# Substitutions in a nanobody designed against pyrimidine dimer DNA glycosylase

The starting design is a 120-residue nanobody (VHH) modelled against a patch of helices and loops on pyrimidine dimer DNA glycosylase.

Target sequence: MRIWDINPQRLCRNHLLGDHRELHAIWSVLVNGKQGYARHPETLRWKGKLKALYGRHELLVTEMSGRSYRHRSPLAKQQGTGMARQRALVDTPGEQVRILRSKRYQCDV

Starting nanobody: QLQLVESGGGLVQAGGSLRLSCTASGRPYLAGWFRQGPGKEREFVARIYWGGTNPYYADSVKGRFTISRDNAKNTLYLQMNSLKSEDTAVYYCAARKNGNYVDDDPYSSWGKGTRVTVSS

Here is the predicted structure of the unmutated complex.
């Protein structure tokens, strides 16, 4: 479970859609108190940063719309509290691109 | 809203090339190409952001088509190489003037289309 810190415009279809799905899962845990993945490192990486996570969501759905992918899962902006920036990166953006291109992920980012 | 005018369509043999142009009445935020083949639904071809450098392509055209823009002329291009009969369609230019979007309508402005016919 991971939200990649790559500009959504660069993500392949599968990882763009995957980032959107994982973001909604993390949002549900942090906003609604859902217990699934509550202790996962990626969930904890976004704790206290719902404003940043909302901003990430808007970038993802903008790109999804630009590719004509349908979605109907808006988030409530007023629930986007806390820090406005995600600065705790597990890997640098350059390393994330290399990982995504690997045989394991096969993303043509 | 933007006014969009396509040009450059025509008849071309399979394996050939064609360049489409689309002139916008003002600067877009997001622009792209769509196509509708005979008896088919309109489908996404490619998109580009006016402030960015990250074009994106449908799998069916990746490696054969190139989207580009000329900021000074507010003009969008589609270079189509290695054309196939299945590329036969009316090609539409589409754009959005600002960065705000609505979930069900990502492109607010559309051209009337230019016809491309690829003969075998």
């Amino acid at each position: 479970m991971r939200i990649w810190d790559i500009n959504p415009q660069r993500l392949c279809r599968n990882h763009l859609l995957g980032d959107h799905r994982e973001l909604h899962a993390i949002w549900s845990v942090l906003v609604n108190g859902k217990q699934g993945y509550a202790r996962h490192p990626e969930t904890l990486r976004w704790k206290g940063k719902l404003k940043a996570l909302y901003g990430r969501h808007e970038l993802l759905v903008t790109e999804m719309s630009g590719r004509s992918y349908r979605h109907r899962s808006p988030l409530a902006k007023q629930q986007g509290t806390g820090m406005a920036r995600q600065r705790a990166l597990v890997d640098t953006p350059g390393e994330q691109v290399r990982i995504l291109r690997s045989k394991r992920y096969q993303c043509d980012v | 809203q933007l006014q969009l005018v396509e040009s450059g369509g025509g008849l071309v043999q399979a394996g050939g090339s064609l360049r489409l142009s689309c002139t916008a009445s003002g600067r877009p935020y997001l622009a792209g190409w769509f196509r509708q083949g005979p008896g088919k639904e309109r489908e996404f071809v490619a998109r580009i952001y006016w402030g960015g450098t990250n074009p994106y392509y449908a799998d069916s055209v990746k490696g054969r088509f190139t989207i580009s823009r000329d900021n000074a002329k507010n003009t969008l291009y589609l270079q189509m190489n290695s054309l196939k009969s299945e590329d036969t369609a009316v090609y539409y230019c589409a754009a959005r003037k600002n960065g705000n979007y609505v979930d069900d309508d990502p492109y607010s402005s559309w051209g009337k289309g230019t016809r491309v016919t690829v003969s075998s």

Residues are numbered sequentially along each chain, not by an antibody scheme. In and around the nanobody's second complementarity-determining region (CDR2), Arg47 and Tyr49 both engage target Gln9 and Glu63, while Tyr56 meets target Arg67 and Tyr69. Nanobody Phe44 also rests against target Arg67, and nanobody Lys62 forms a salt bridge with target Asp108. From CDR3, Tyr101, Pro106 and Tyr107 lie against target Val61, Ser65 and Gly66, respectively.

All structures and effects described here come from computation, not from experiment. Each variant is compared with its parent sequence, the best design up to that point.

## S108Y

Replacing Ser108 in CDR3 with tyrosine leaves predicted binding essentially unchanged. Neither residue holds a steady contact with the target. Elsewhere, nanobody Phe34 and Tyr101 gain packing against target Ser68 and Ser65, respectively, but with no net benefit, and Ser108 is kept.

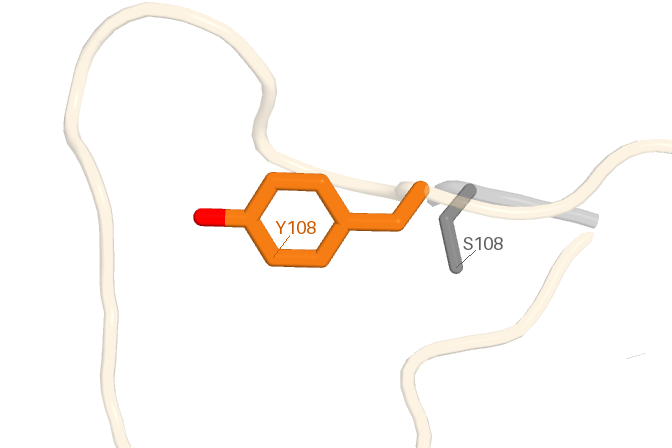
The S108Y site, with the old side chain gray and the new one orange; target residues, blue in close-ups, are here too distant to be drawn. Each close-up shows one of several predicted models, with close polar atoms joined by dashes; a bond that most other predictions lack is treated as absent in the text.

## Y107W

With tryptophan in place of Tyr107, the nanobody is a far poorer predicted binder. The tyrosine lies against target Gly66 and hydrogen-bonds to its backbone, whereas the variant cannot be placed on the target with confidence. Glycine lets a ring come very close to the main chain, and the larger indole probably fits that space badly. Tyr107 stays.

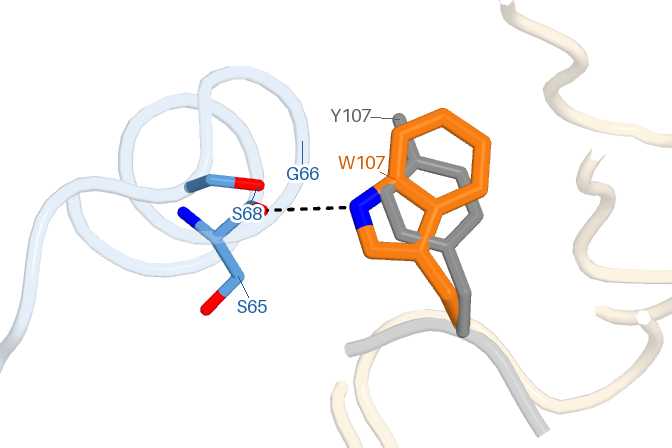
Y107W with target Ser65, Gly66 and Ser68.

## G99V

The CDR3 substitution G99V gives a poorer predicted binder and is not retained. Neither glycine nor valine makes a lasting contact with the target, so the contacts do not explain the result. Glycine may permit a loop conformation that is difficult for a β-branched residue.

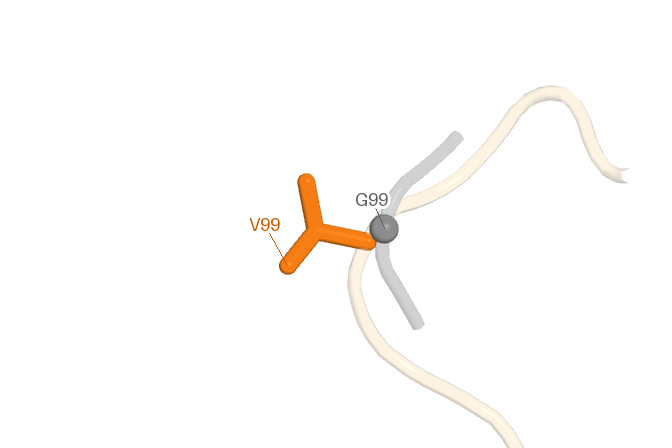
G99V, with no target residue near enough to be drawn.

## D103H

Histidine at CDR3 position 103 makes neither a better nor a poorer predicted binder. The original aspartate only grazes target Ser65 and Pro74, while histidine forms a hydrogen bond with target Glu58. A bond at the edge of an interface may do little more than replace one to water. The parent sequence keeps Asp103.

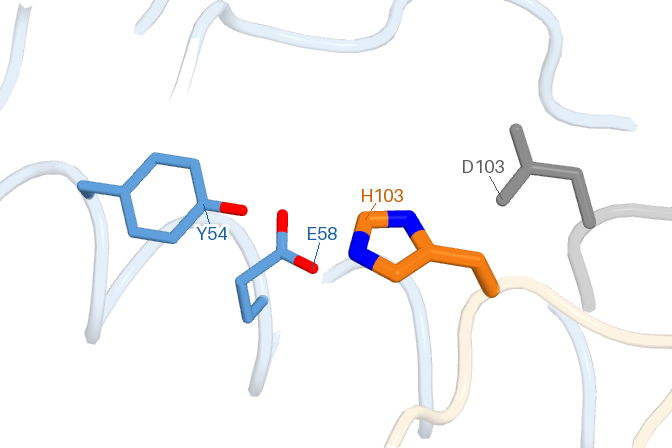
D103H with target Tyr54 and Glu58, the parent nanobody superimposed on the variant's pose.

## R47K

Exchanging Arg47 for lysine produces a much poorer predicted binder. Arginine forms a salt bridge with target Glu63 and a hydrogen bond to the backbone of target Gln9, despite lying near the positive charge of target Arg67. With lysine, no reliable binding arrangement emerges. Charge alone therefore seems insufficient, and the reach and multiple donors of the guanidinium group are probably needed to join both partners. Arg47 remains.

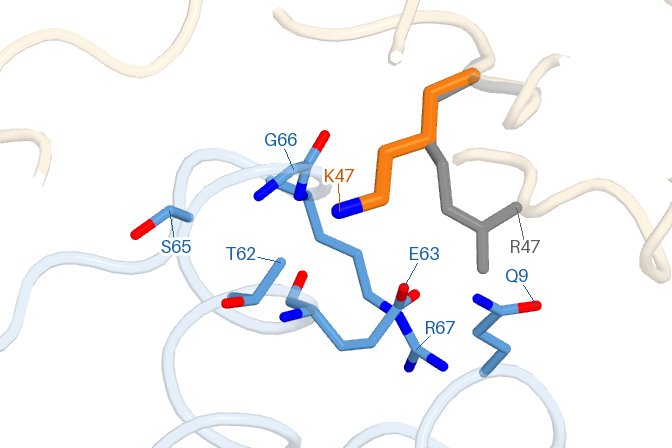
R47K superimposed on the parent's pose, with target Gln9, Thr62, Glu63, Ser65, Gly66 and Arg67.

## P106T

The P106T variant is about as good a predicted binder as the parent sequence. Proline rests against target Ser65, while threonine has no persistent contact. Giving up that packing costs little, which suggests that proline contributes only modestly. The substitution is not carried forward.

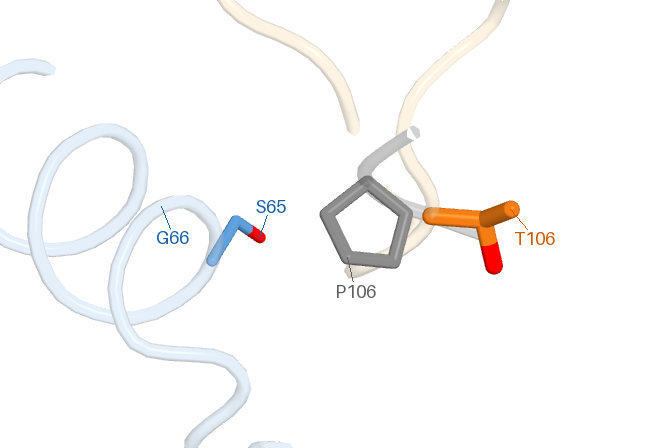
P106T beside target Ser65 and Gly66.

## Y49A

Shortening Tyr49 to alanine makes the nanobody a far poorer predicted binder. In the parent, the ring lies against target Gln9 and the tyrosine hydrogen-bonds to target Glu63. Alanine has neither ring nor hydroxyl, which probably explains why the variant's position on the target becomes uncertain. Tyr49 is kept.

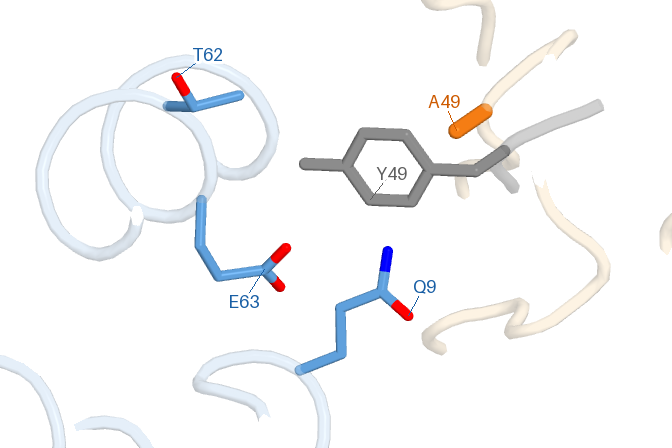
Y49A with target Gln9, Thr62 and Glu63.

## Y56E

Glutamate in place of Tyr56 yields a much poorer predicted binder and is discarded. Tyrosine packs against target Arg67 and hydrogen-bonds to target Tyr69, but the variant has no well-defined binding mode. Although a carboxylate could in principle pair with arginine, it apparently cannot replace the broad surface and reach of the phenol.

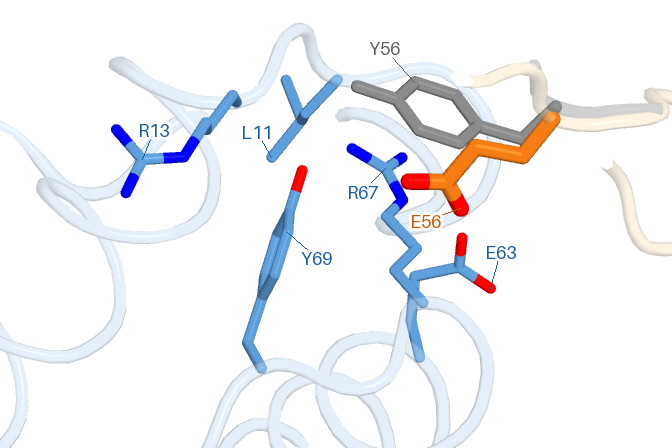
Y56E overlaid on the parent's pose, with target Leu11, Arg13, Glu63, Arg67 and Tyr69.

## P106L

When Pro106 becomes leucine, the result is a far poorer predicted binder. The parent's proline touches target Ser65, whereas the leucine variant gives no dependable model of the complex. Because threonine is tolerated, loss of the proline ring is unlikely to be the cause. Leucine's larger branched side chain may instead sit awkwardly against the target helix. The parent sequence is unchanged.

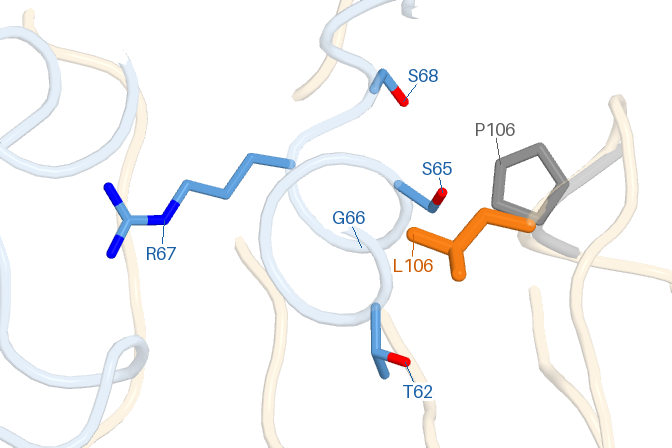
P106L placed on the parent's pose, with target Thr62 and Ser65 through Ser68.

## Y107F

Y107F, which removes the hydroxyl from Tyr107, gives a poorer predicted binder. Phenylalanine still lies against target Gly66, but the hydrogen bond to that residue's backbone is gone. Since the packing survives, the comparison points to the bond as a contribution in its own right. Tyrosine is retained.

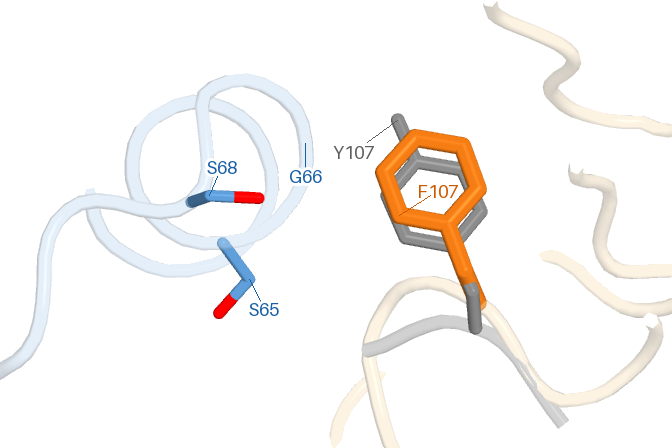
Y107F near target Ser65, Gly66 and Ser68.

## Y56Q

The variant with glutamine at position 56 is a much poorer predicted binder. Tyrosine's contacts with target Arg67 and Tyr69 give way to a complex that cannot be modelled confidently. Neutral glutamine fares as badly as glutamate in this respect, so the missing phenol is a likelier explanation for both results than charge. Tyr56 stays.

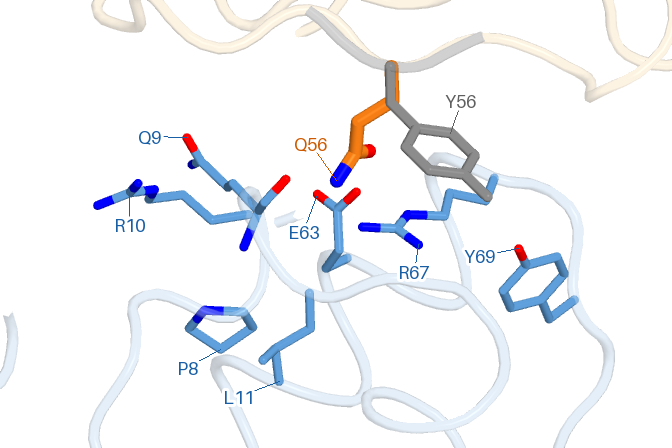
Y56Q superimposed on the parent's pose, with target residues including Gln9, Glu63, Arg67 and Tyr69.

## Y49H

Substituting histidine for Tyr49 results in a far poorer predicted binder. Tyrosine spans target Gln9 and Glu63, while the histidine variant finds no convincing placement. Histidine is aromatic and can donate a hydrogen bond, but it is shorter. Together with the alanine result, this suggests that the site needs the full length of tyrosine, which is kept.

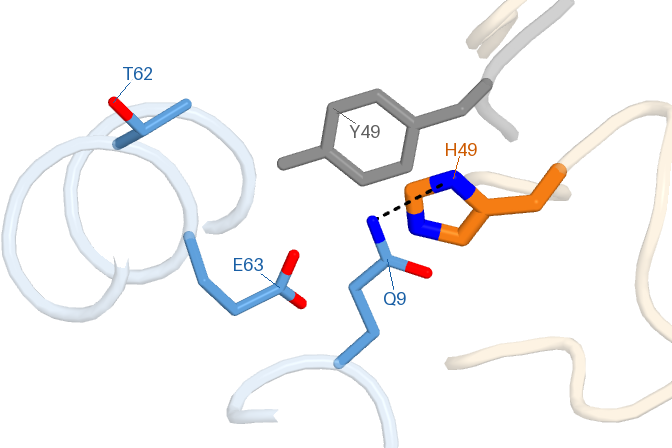
Y49H beside target Gln9, Thr62 and Glu63.

## N54Y

Changing Asn54 in CDR2 to tyrosine gives a better predicted binder. Asparagine only brushes target Asn7, Gln9 and Arg10, whereas tyrosine packs against Gln9 and Arg10. Although polar, glutamine and arginine offer methylene groups and flat ends on which a ring can lie, and covering this surface probably accounts for the gain. N54Y becomes part of the parent sequence.

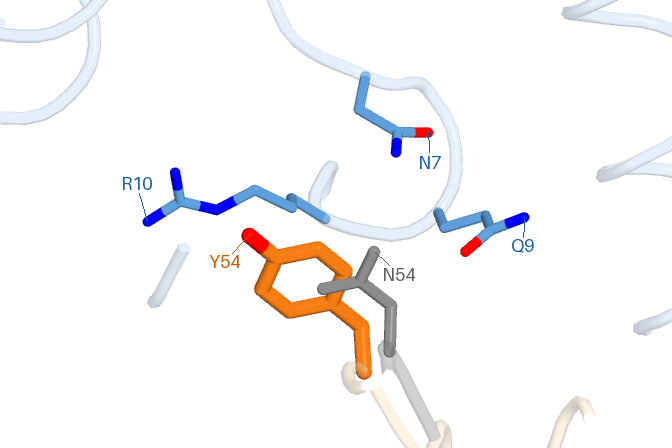
N54Y with target Asn7, Gln9 and Arg10.

## D103L

Leucine in place of Asp103 leaves predicted binding about level with that of the new parent sequence. Aspartate here makes only glancing contact with target Ser65 and His71, and leucine settles against His71. This peripheral packing appears to add little, and the substitution is not adopted.

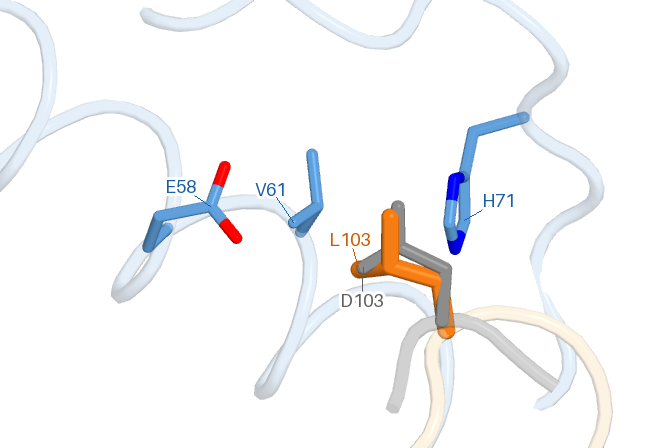
D103L with target Glu58, Val61 and His71.

## D103S

With serine at position 103, the nanobody is a comparable predicted binder to its parent. Of aspartate's faint contacts with target Ser65 and His71, serine keeps only the former. Acidic, aromatic, aliphatic and small polar residues all behave alike here, implying that the interface depends little on this side chain. Asp103 remains.

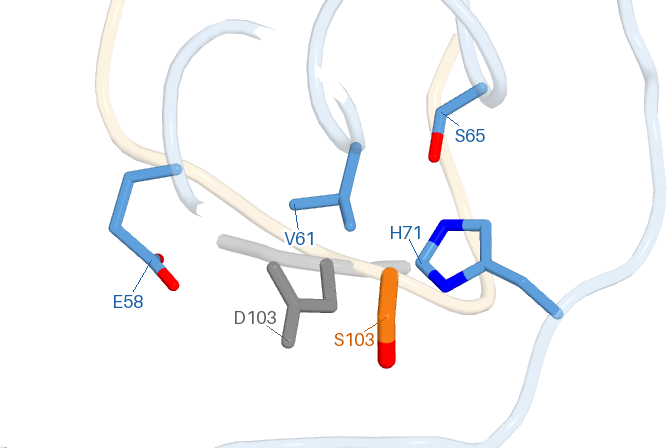
D103S with target Glu58, Val61, Ser65 and His71.

## P106Y

Replacing Pro106 with tyrosine makes the nanobody a better predicted binder. Proline packs only against target Ser65, while tyrosine extends across Ser65 and Gly66. These small residues plausibly present a shallow surface that suits a flat ring. Shape would then matter more than bulk, consistent with the neutral effect of threonine and the large loss with leucine. P106Y joins N54Y in the parent sequence.

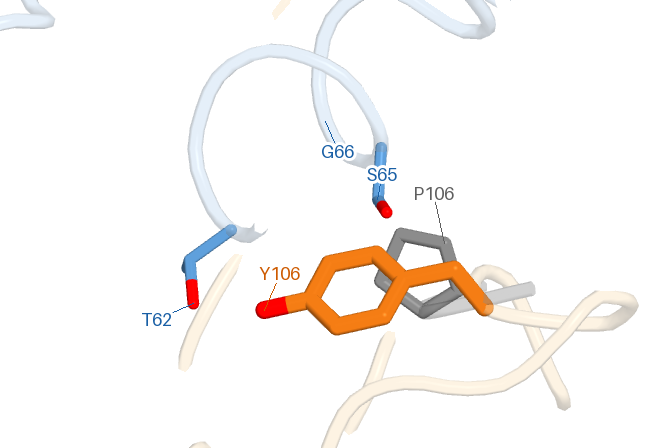
P106Y with target Thr62, Ser65 and Gly66.

## Y107K

Lysine at position 107 produces a poorer predicted binder. Tyrosine's packing and backbone hydrogen bond at target Gly66 disappear, and lysine finds no steady partner. Nanobody Leu30 and Arg47 now touch Gly66, while the salt bridge from nanobody Lys62 to target Asp108 is lost. The interface seems to shift without making up for the missing phenol, and Tyr107 is kept.

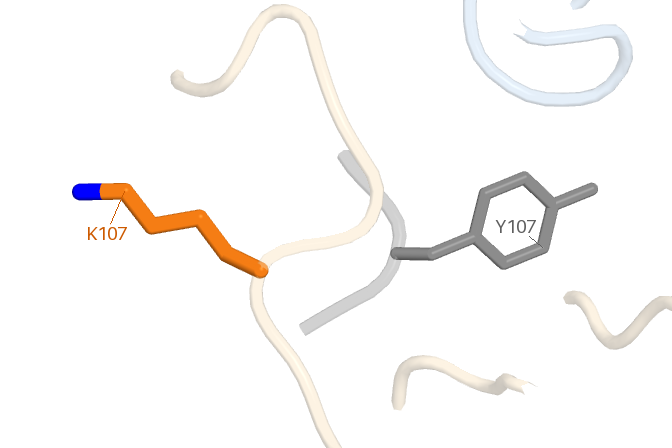
Y107K, with the parent nanobody superimposed on the variant's pose and no target residue close enough to be drawn.

## Y106F

Y106F, which removes the hydroxyl from Tyr106, gives a better predicted binder. Phenylalanine preserves the packing against target Ser65 and Gly66 and also reaches target Thr62. Unlike its neighbour Tyr107, Tyr106 makes no hydrogen bond to the target, so losing the hydroxyl may let the ring settle more fully onto the helix. Phe106 is carried forward.

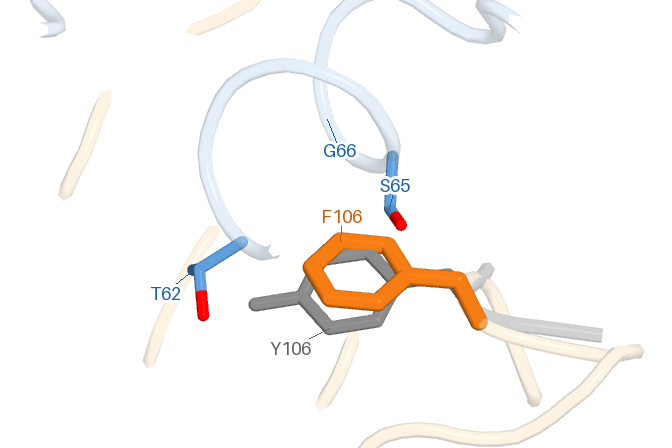
Y106F with target Thr62, Ser65 and Gly66.

## N54Y and P106F together

The best design overall differs from the start by N54Y and P106F, the latter reached by way of tyrosine. It is a far better predicted binder than the starting nanobody, and its interface is modelled with confidence.

Final nanobody: QLQLVESGGGLVQAGGSLRLSCTASGRPYLAGWFRQGPGKEREFVARIYWGGTYPYYADSVKGRFTISRDNAKNTLYLQMNSLKSEDTAVYYCAARKNGNYVDDDFYSSWGKGTRVTVSS

Besides the contacts of the new rings, nanobody Leu30 lies against target Gly66, nanobody Phe34 meets target Ser68, and nanobody Tyr56 adds a hydrogen bond to target Arg67. Nanobody Tyr101 is no longer among the steady contacts.

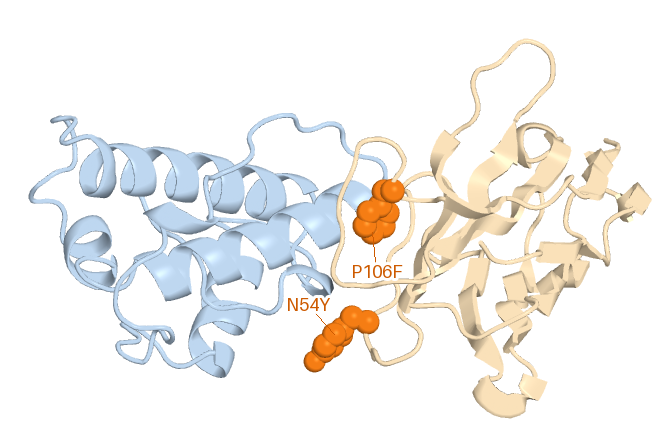
The final complex, with the target pale blue, the nanobody pale orange and the side chains that differ from the start as orange spheres.

## What this target wants from a binder

The predictions favor a precisely fitted polar core. Nanobody position 47 needs arginine and position 49 tyrosine to link target Gln9 and Glu63. Tyrosine is also preferred at position 56, against target Arg67 and Tyr69, and at position 107, where it both covers target Gly66 and bonds to its backbone. Nanobody Phe44 and Lys62 contact target Arg67 and Asp108, respectively, though no variant tests their importance.

Around this core, predicted binding improves when aromatic rings cover lightly contacted surface: tyrosine at nanobody position 54 over target Gln9 and Arg10, and phenylalanine at position 106 over target Thr62, Ser65 and Gly66.

In the nanobody, the models disfavor lysine at 47, smaller side chains at 49 and 56, valine at 99, leucine at 106, and tryptophan, phenylalanine or lysine at 107. The substitutions tried at 103 and 108 make little difference, even when they add contacts.